Edits to a minibinder against an HTH hxlR-type domain-containing protein

The target was an HTH hxlR-type domain-containing protein from Lactobacillaceae.

Target sequence: MKKKRKGGTTMAFEPVDCWIDAGLDSLLGKWKIPVLIQLRATPVLRFSDLQRALPDVTKKMLTQTLRELAADDLVQRTVYPTVPPKVEYRLTAHGQELIPTLDALHAWGIQHRAHLQASGQRGAGAE

Starting binder sequence: SNLTLEDILQLYNMAQEQVREYAKENGPEAGERAQKLAKKVMKALMKAWLKQEAEEAKKKKKKQ

Folding the sequences together gives this model.
């Protein structure tokens, strides 16, 4: 299933908030790579920042994805005991070693999405 | 949309180039660890692609 986001807020002012095309979602779990790419682009994010960057993700799916990434030692969750509590996510040192792969996946996803738009939109998008 | 084998090979080549750059910036030991992770990701991509191909073959047989 392919979901294409055309929200009122464009990706134009978010330099690395590019979505991985739905074509990669069956490969490594639907949200693991998109979450990792967001943390590569912005080293420290809160849960709500990730929701905003990935508007199709549900709270349940994002919670599970972050739990799995933490279990794999790719993402670190830090809780600050402020009022209200602040929770932050970042790549671990081990997760940092995935950066070149994330960069390739991101670059490929941008190229692939552009390719689909150029070819797949001729019938529908050109209208 | 379905990935092709060519898509996977292109992604592999792009990942290898990025790993080489990472090794230049961070040293050969960091590069080797990054390469291990890249291989895990590419292996998962290949496994997913094989599953996708098997499902498409089943659709063709059922349609025929």
């Amino acid at each position: 299933m392919k979901k294409k986001r055309k929200g009122g807020t464009t990706m134009a002012f978010e330099p690395v908030d590019c979505w991985i095309d739905a074509g990669l979602d069956s490969l490594l779990g639907k949200w693991k790579i998109p979450v990792l790419i967001q943390l590569r682009a912005t080293p420290v994010l809160r849960f709500s920042d990730l929701q905003r960057a990935l508007p199709d993700v549900t709270k349940k799916m994002l919670t599970q994805t972050l739990r799995e990434l933490a279990a794999d030692d790719l993402v670190q969750r830090t809780v600050y005991p402020t009022v209200p509590p602040k929770v932050e996510y970042r790549l671990t040192a081990h997760g940092q070693e995935l950066i070149p792969t994330l960069d390739a996946l991101h670059a490929w996803g941008i190229q692939h999405r552009a390719h689909l738009q150029a070819s797949g939109q001729r019938g529908a998008g050109a209208e | 949309s379905n990935l092709t084998l060519e898509d996977i090979l292109q992604l592999y080549n792009m990942a290898q180039e990025q790993v080489r750059e990472y090794a230049k910036e961070n040293g050969p030991e960091a590069g080797e660890r990054a390469q291990k992770l890249a291989k895990k990701v590419m292996k998962a991509l290949m496994k997913a692609w094989l599953k996708q191909e098997a499902e498409e073959a089943k659709k063709k047989k059922k349609k025929q």

All structures and outcomes described here were computed, not measured, and real binding may differ.

The first step, S1Q with L37F, was a large predicted loss for binding. The binder's N-terminal Ser1 had only brushed the target, whereas Leu37, in its second helix, had rested against target residues His94, Glu97 and Leu98. The variant could not be placed reliably. A rigid aromatic ring may fit poorly where leucine sat, but neither edit was tested alone.

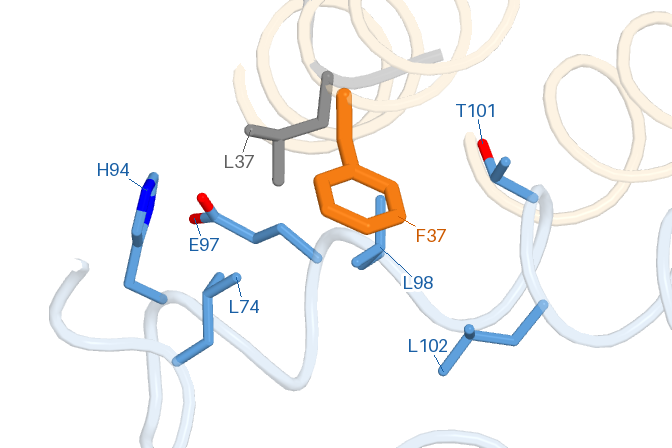
L37F near target His94, Glu97 and Leu98, with the old side chain in gray, the new one in orange and target residues in blue. Only one of the repeated predictions is pictured each time, with dashes for its possible hydrogen bonds; only those that persist from model to model count as bonds in the text.

Binding-wise, the variant with L3E, A15R, L37A and A48E was predicted to be severely impaired, and its position on the target was uncertain. Binder Leu3, in the N-terminal loop, had lain against target Trp108. Charging it and trimming Leu37 plausibly removed nonpolar contact at both ends of the site, although the other edits may have contributed.

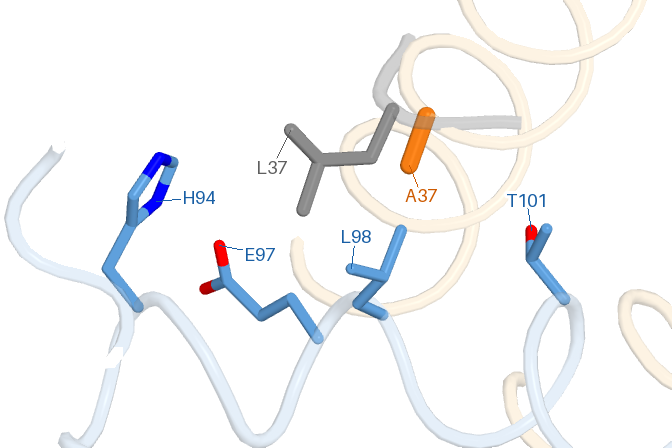
L37A with target His94, Glu97, Leu98 and Thr101.

For the variant with L11V, V19I, A34Q and L37Q, the modelled interface bound far worse, with no dependable arrangement. In the binder's first helix, Leu11 had contacted target Leu105 and Trp108, and Val19 had met target Pro100. Binder Leu37 had now been made aromatic, small and polar in failing combinations, which suggested a preference for leucine without establishing it.

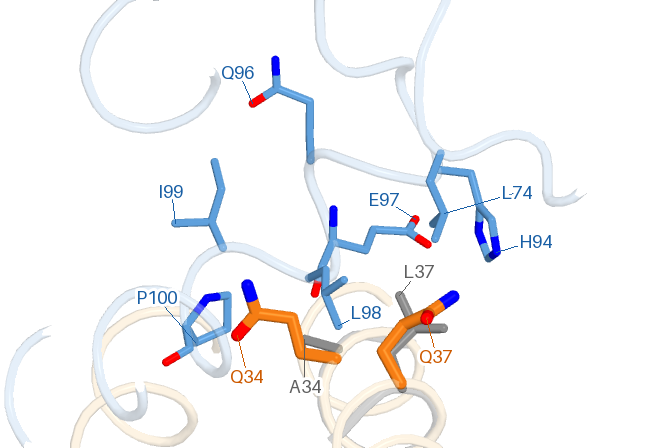
L37Q and A34Q with target His94, Glu97, Leu98 and Pro100.

Q18K was evaluated next, and the prediction for binding was favorable. In the binder's first helix, Lys18 touched the same target residues as glutamine had: Pro100, Asp103 and Ala104. Its positive charge may complement Asp103, although no salt bridge was seen. The gain came despite the loss of a hydrogen bond between binder Gln10 and target Trp108, and the variant became the best design so far.

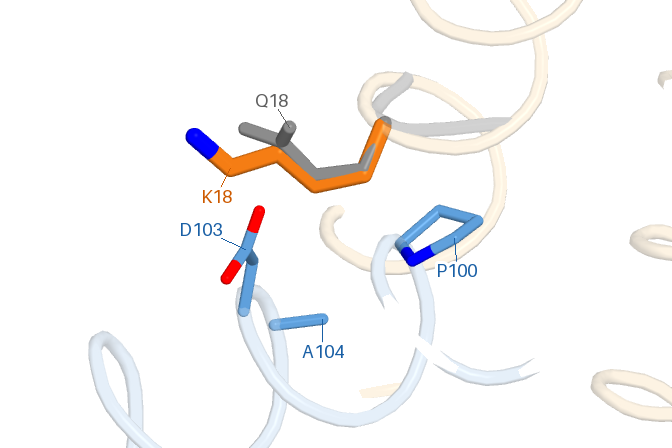
Q18K with target Pro100, Asp103 and Ala104.

The variant with K40F and L45M was built from that design and was predicted to be much the weaker binder. Both positions lay in the binder's second helix, where Lys40 had grazed target Ile20 and Asp21, and Leu45 had grazed target Leu28 and Leu105. These light contacts did not explain why the variant lacked a reliable placement.

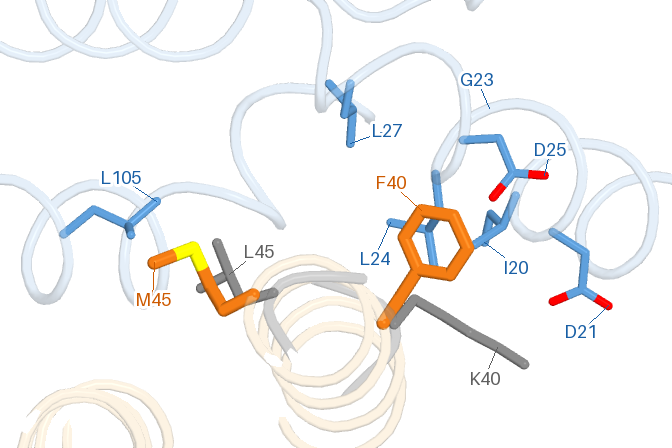
K40F and L45M with target Ile20, Asp21, Leu24 and Leu105.

K43A was binding-neutral in the model and was not kept. Lys43, in the binder's second helix, had made no lasting contact, and alanine only skimmed target Ile20. The binder moved and brought its Ala34 against target Pro100, with no net benefit.

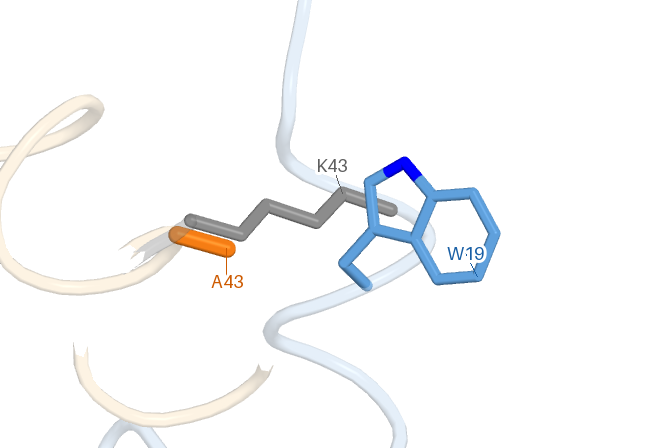
K43A near target Trp19.

Predicted binding improved with Y22W and K40I, and both were carried forward. In the binder's first helix, Tyr22 had contacted target Pro100, and the larger Trp22 also reached Ile99. As the binder repositioned, Ile40 settled against target Leu24, replacing the lysine's faint contacts. Both edits plausibly added nonpolar contact, and this step could not divide the credit.

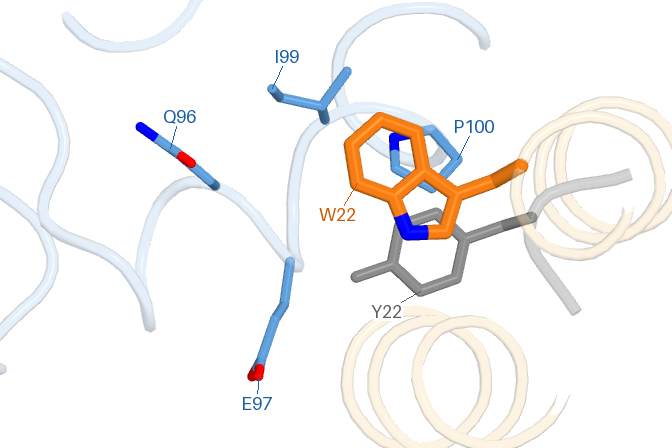
Y22W with target Gln96, Glu97, Ile99 and Pro100.

With D7E, M14F, R33K and A38V, the interface was expected to bind far worse. In the binder's first helix, Asp7 and Met14 had both lain against target Trp108, with Met14 also meeting Ala107. In its second helix, Arg33 had formed a salt bridge with target Glu97. Three of the edits were chemically conservative, so charge and hydrophobicity alone appeared insufficient to preserve the fit. No trustworthy complex emerged to show which edit mattered.

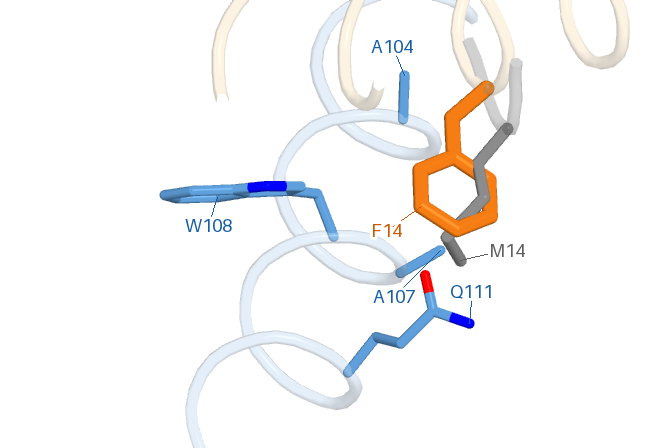
M14F with target Ala104, Ala107, Trp108 and Gln111.

The computed effect of M46Y on binding was favorable, and the edit joined the best design so far. Neither methionine nor tyrosine at this position in the binder's second helix made persistent contact with the target. The binder's placement changed, so the effect may have been indirect, but the contacts did not account for it.

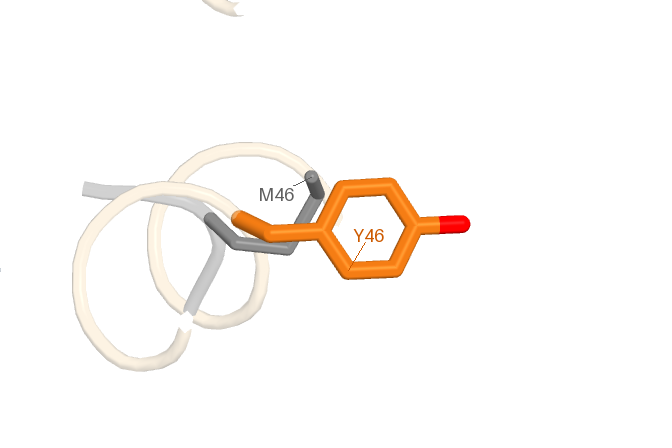
M46Y, with no target residue close enough to be drawn.

K43A, rebuilt on the updated design, was predicted to bind neither more strongly nor more weakly and was again left out. The binder shifted, but neither side chain engaged the target consistently. In both backgrounds, binder Lys43 appeared dispensable.

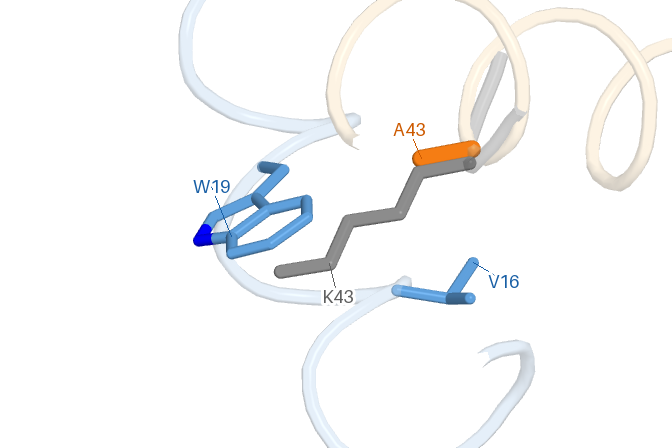
K43A near target Val16 and Trp19.

The combination of D7E, V19E, R33L and A44S was a large predicted loss for binding and left the complex poorly defined. Leucine could not reproduce the salt bridge from binder Arg33 to target Glu97. Glutamate also replaced the nonpolar binder Val19 beside target Pro100, close to the acidic Glu97 and Asp103. Either change could have been costly, but neither was isolated.

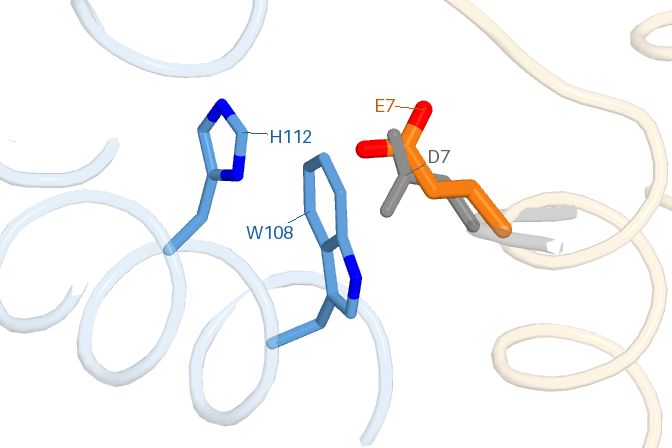
D7E with target Trp108 and His112.

Binding-wise, the M14E variant was severely impaired in the prediction. Binder Met14 had rested against target Ala107 and Trp108. In the displaced binder, Glu14 lost the tryptophan and only brushed target Ala104 and Ala107. This single edit suggested that the patch needs a nonpolar partner and offers little to offset burying a charge.

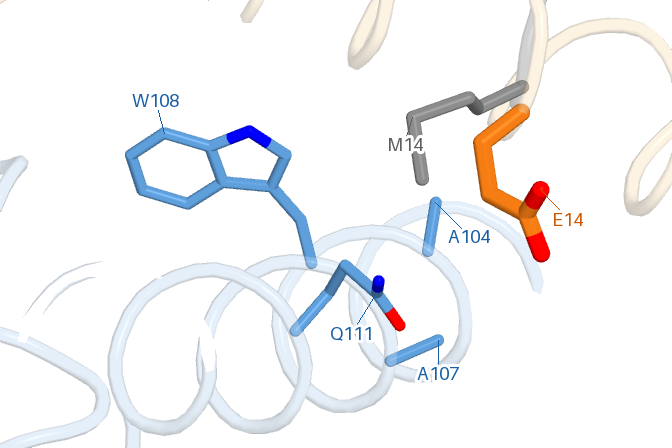
M14E with target Ala104, Ala107, Trp108 and Gln111.

For the variant with L3F, M14R, A34G and Q52I, the modelled interface bound far worse and could not be located with confidence. The edits altered binder Leu3 and Met14, both partners of target Trp108, and removed the side chain of binder Ala34, which by then lay against target Pro100. The result was consistent with position 14 disfavoring either charge, though glycine may also have destabilized the binder's second helix.

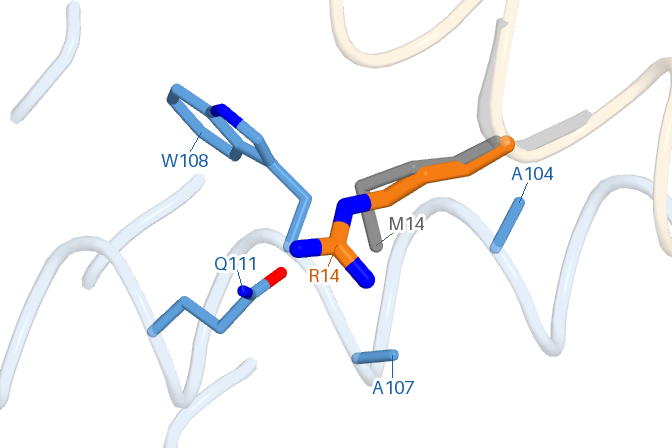
M14R with target Ala104, Ala107, Trp108 and Gln111.

M14Q was evaluated alone, and the predicted effect on binding was unfavorable, though less so than that of M14E. In a shifted complex, binder Gln14 kept contact with target Trp108, lost Ala107 and formed a hydrogen bond to target Gln111. That bond apparently did not repay the loss of methionine's flexible, nonpolar surface.

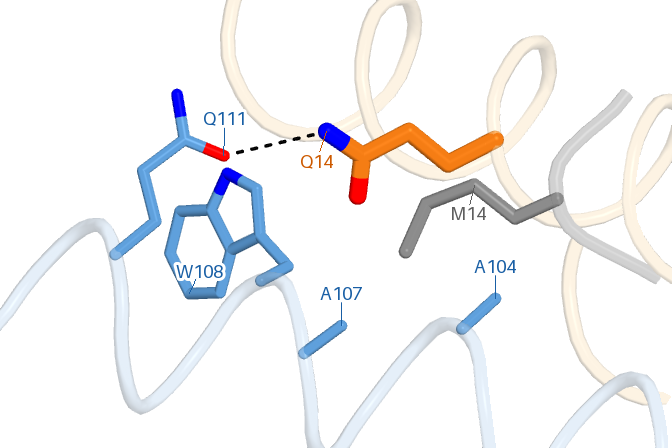
M14Q with target Ala104, Ala107, Trp108 and Gln111.

The A34K variant was expected to be a much weaker binder than the best design so far, and it had no reliable placement. Ala34, in the binder's second helix, had sat directly against target Pro100. Lysine probably did not fit this close approach, even with the acidic target Glu97 nearby. The earlier glutamine and glycine variants also fared badly, though both carried other edits.

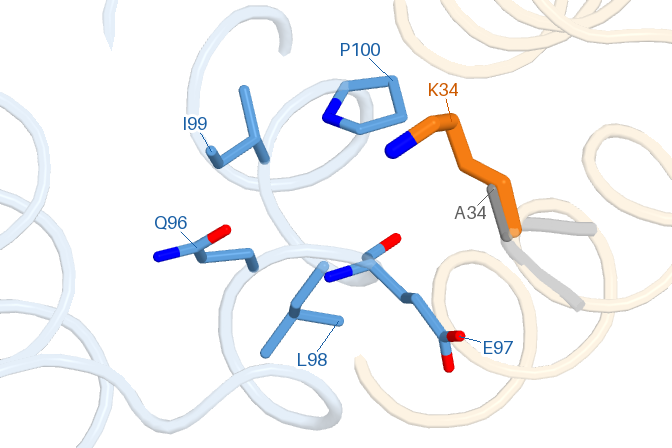
A34K with target Glu97, Leu98, Ile99 and Pro100.

W22F was a predicted loss for binding. Binder Trp22 had covered target Ile99 and Pro100, whereas Phe22, in a shifted complex, contacted Glu97 and Pro100. Like the original tyrosine, the single ring missed Ile99. This isolated the value of tryptophan over phenylalanine and suggested that Y22W had contributed to the earlier gain.

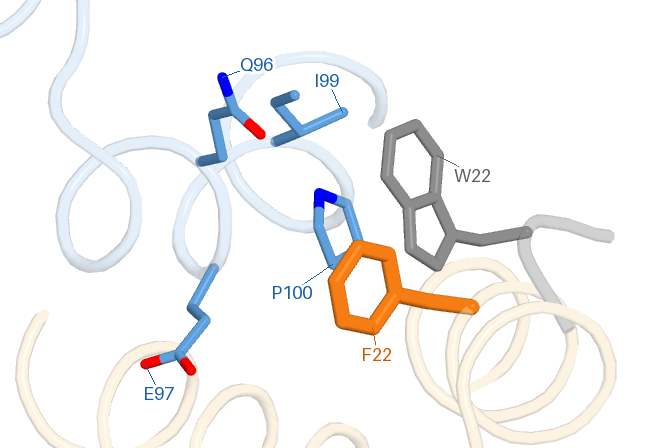
W22F with target Gln96, Glu97, Ile99 and Pro100.

Predicted binding improved with L9D, L11I, A15I and L45M, and all four were carried forward. In the binder's first helix, Ala15 had only grazed target Ala104, whereas Ile15 lay against both Thr101 and Ala104, plausibly filling spare room. Binder Ile11 kept target Trp108 but gave up Leu105, which binder Met45 now touched lightly along with Leu28. Binder position 9 stayed clear of the target. The whole binder also moved, and no edit could be credited alone. L45M was evidently tolerated here, pointing to K40F or the different background as the cause of the earlier loss.

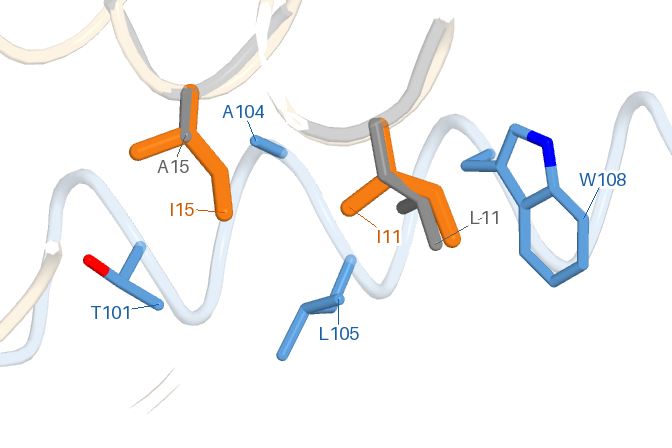
L11I and A15I with target Thr101, Ala104, Leu105 and Trp108.

For the I40T variant, the modelled interface bound no differently, and isoleucine was retained. Binder Ile40 no longer held its contact with target Leu24, and threonine made no regular contact either. The binder shifted and its Ala44 left target Leu28 without evident cost, suggesting that this edge of the interface mattered little.

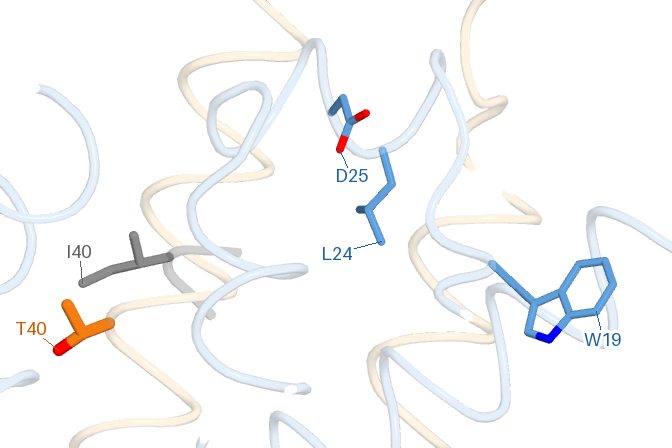
I40T with target Trp19, Leu24 and Asp25.

The best design overall carried L9D, L11I, A15I, Q18K, Y22W, K40I, L45M and M46Y. It was predicted to bind far better than the starting design, through a confidently modelled interface that again included the hydrogen bond from binder Gln10 to target Trp108.

Final binder sequence: SNLTLEDIDQIYNMIQEKVREWAKENGPEAGERAQKLAKIVMKAMYKAWLKQEAEEAKKKKKKQ

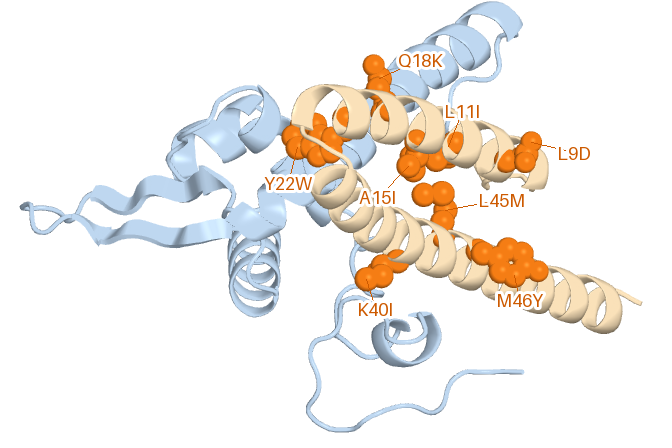
The final complex, with the target in pale blue, the binder in pale orange and side chains that differ from the start as orange spheres.

Overall, the predictions favored close, largely nonpolar coverage of the target's helical surface from His94 to Trp108. Target Trp108 was met by binder Leu3, Asp7, Gln10, Ile11 and Met14, with methionine preferred at 14. Around target Pro100, the binder did best with a broad tryptophan at 22 reaching Ile99, a small alanine at 34 and lysine at 18 beside Asp103. Binder Ile15 against target Thr101 and Ala104 was supported only as part of a combination. Binder Val19, Leu37 and the Arg33 salt bridge to target Glu97 appeared worth keeping, although they were changed only alongside other edits, and binder Val41 against target Thr101 went untested. Tyrosine was favored at binder position 46 for reasons the contacts did not reveal, while positions 40 and 43 tolerated threonine and alanine, respectively. The predictions argued against a polar or charged side chain at binder position 14, a smaller ring at 22 and a long side chain at 34.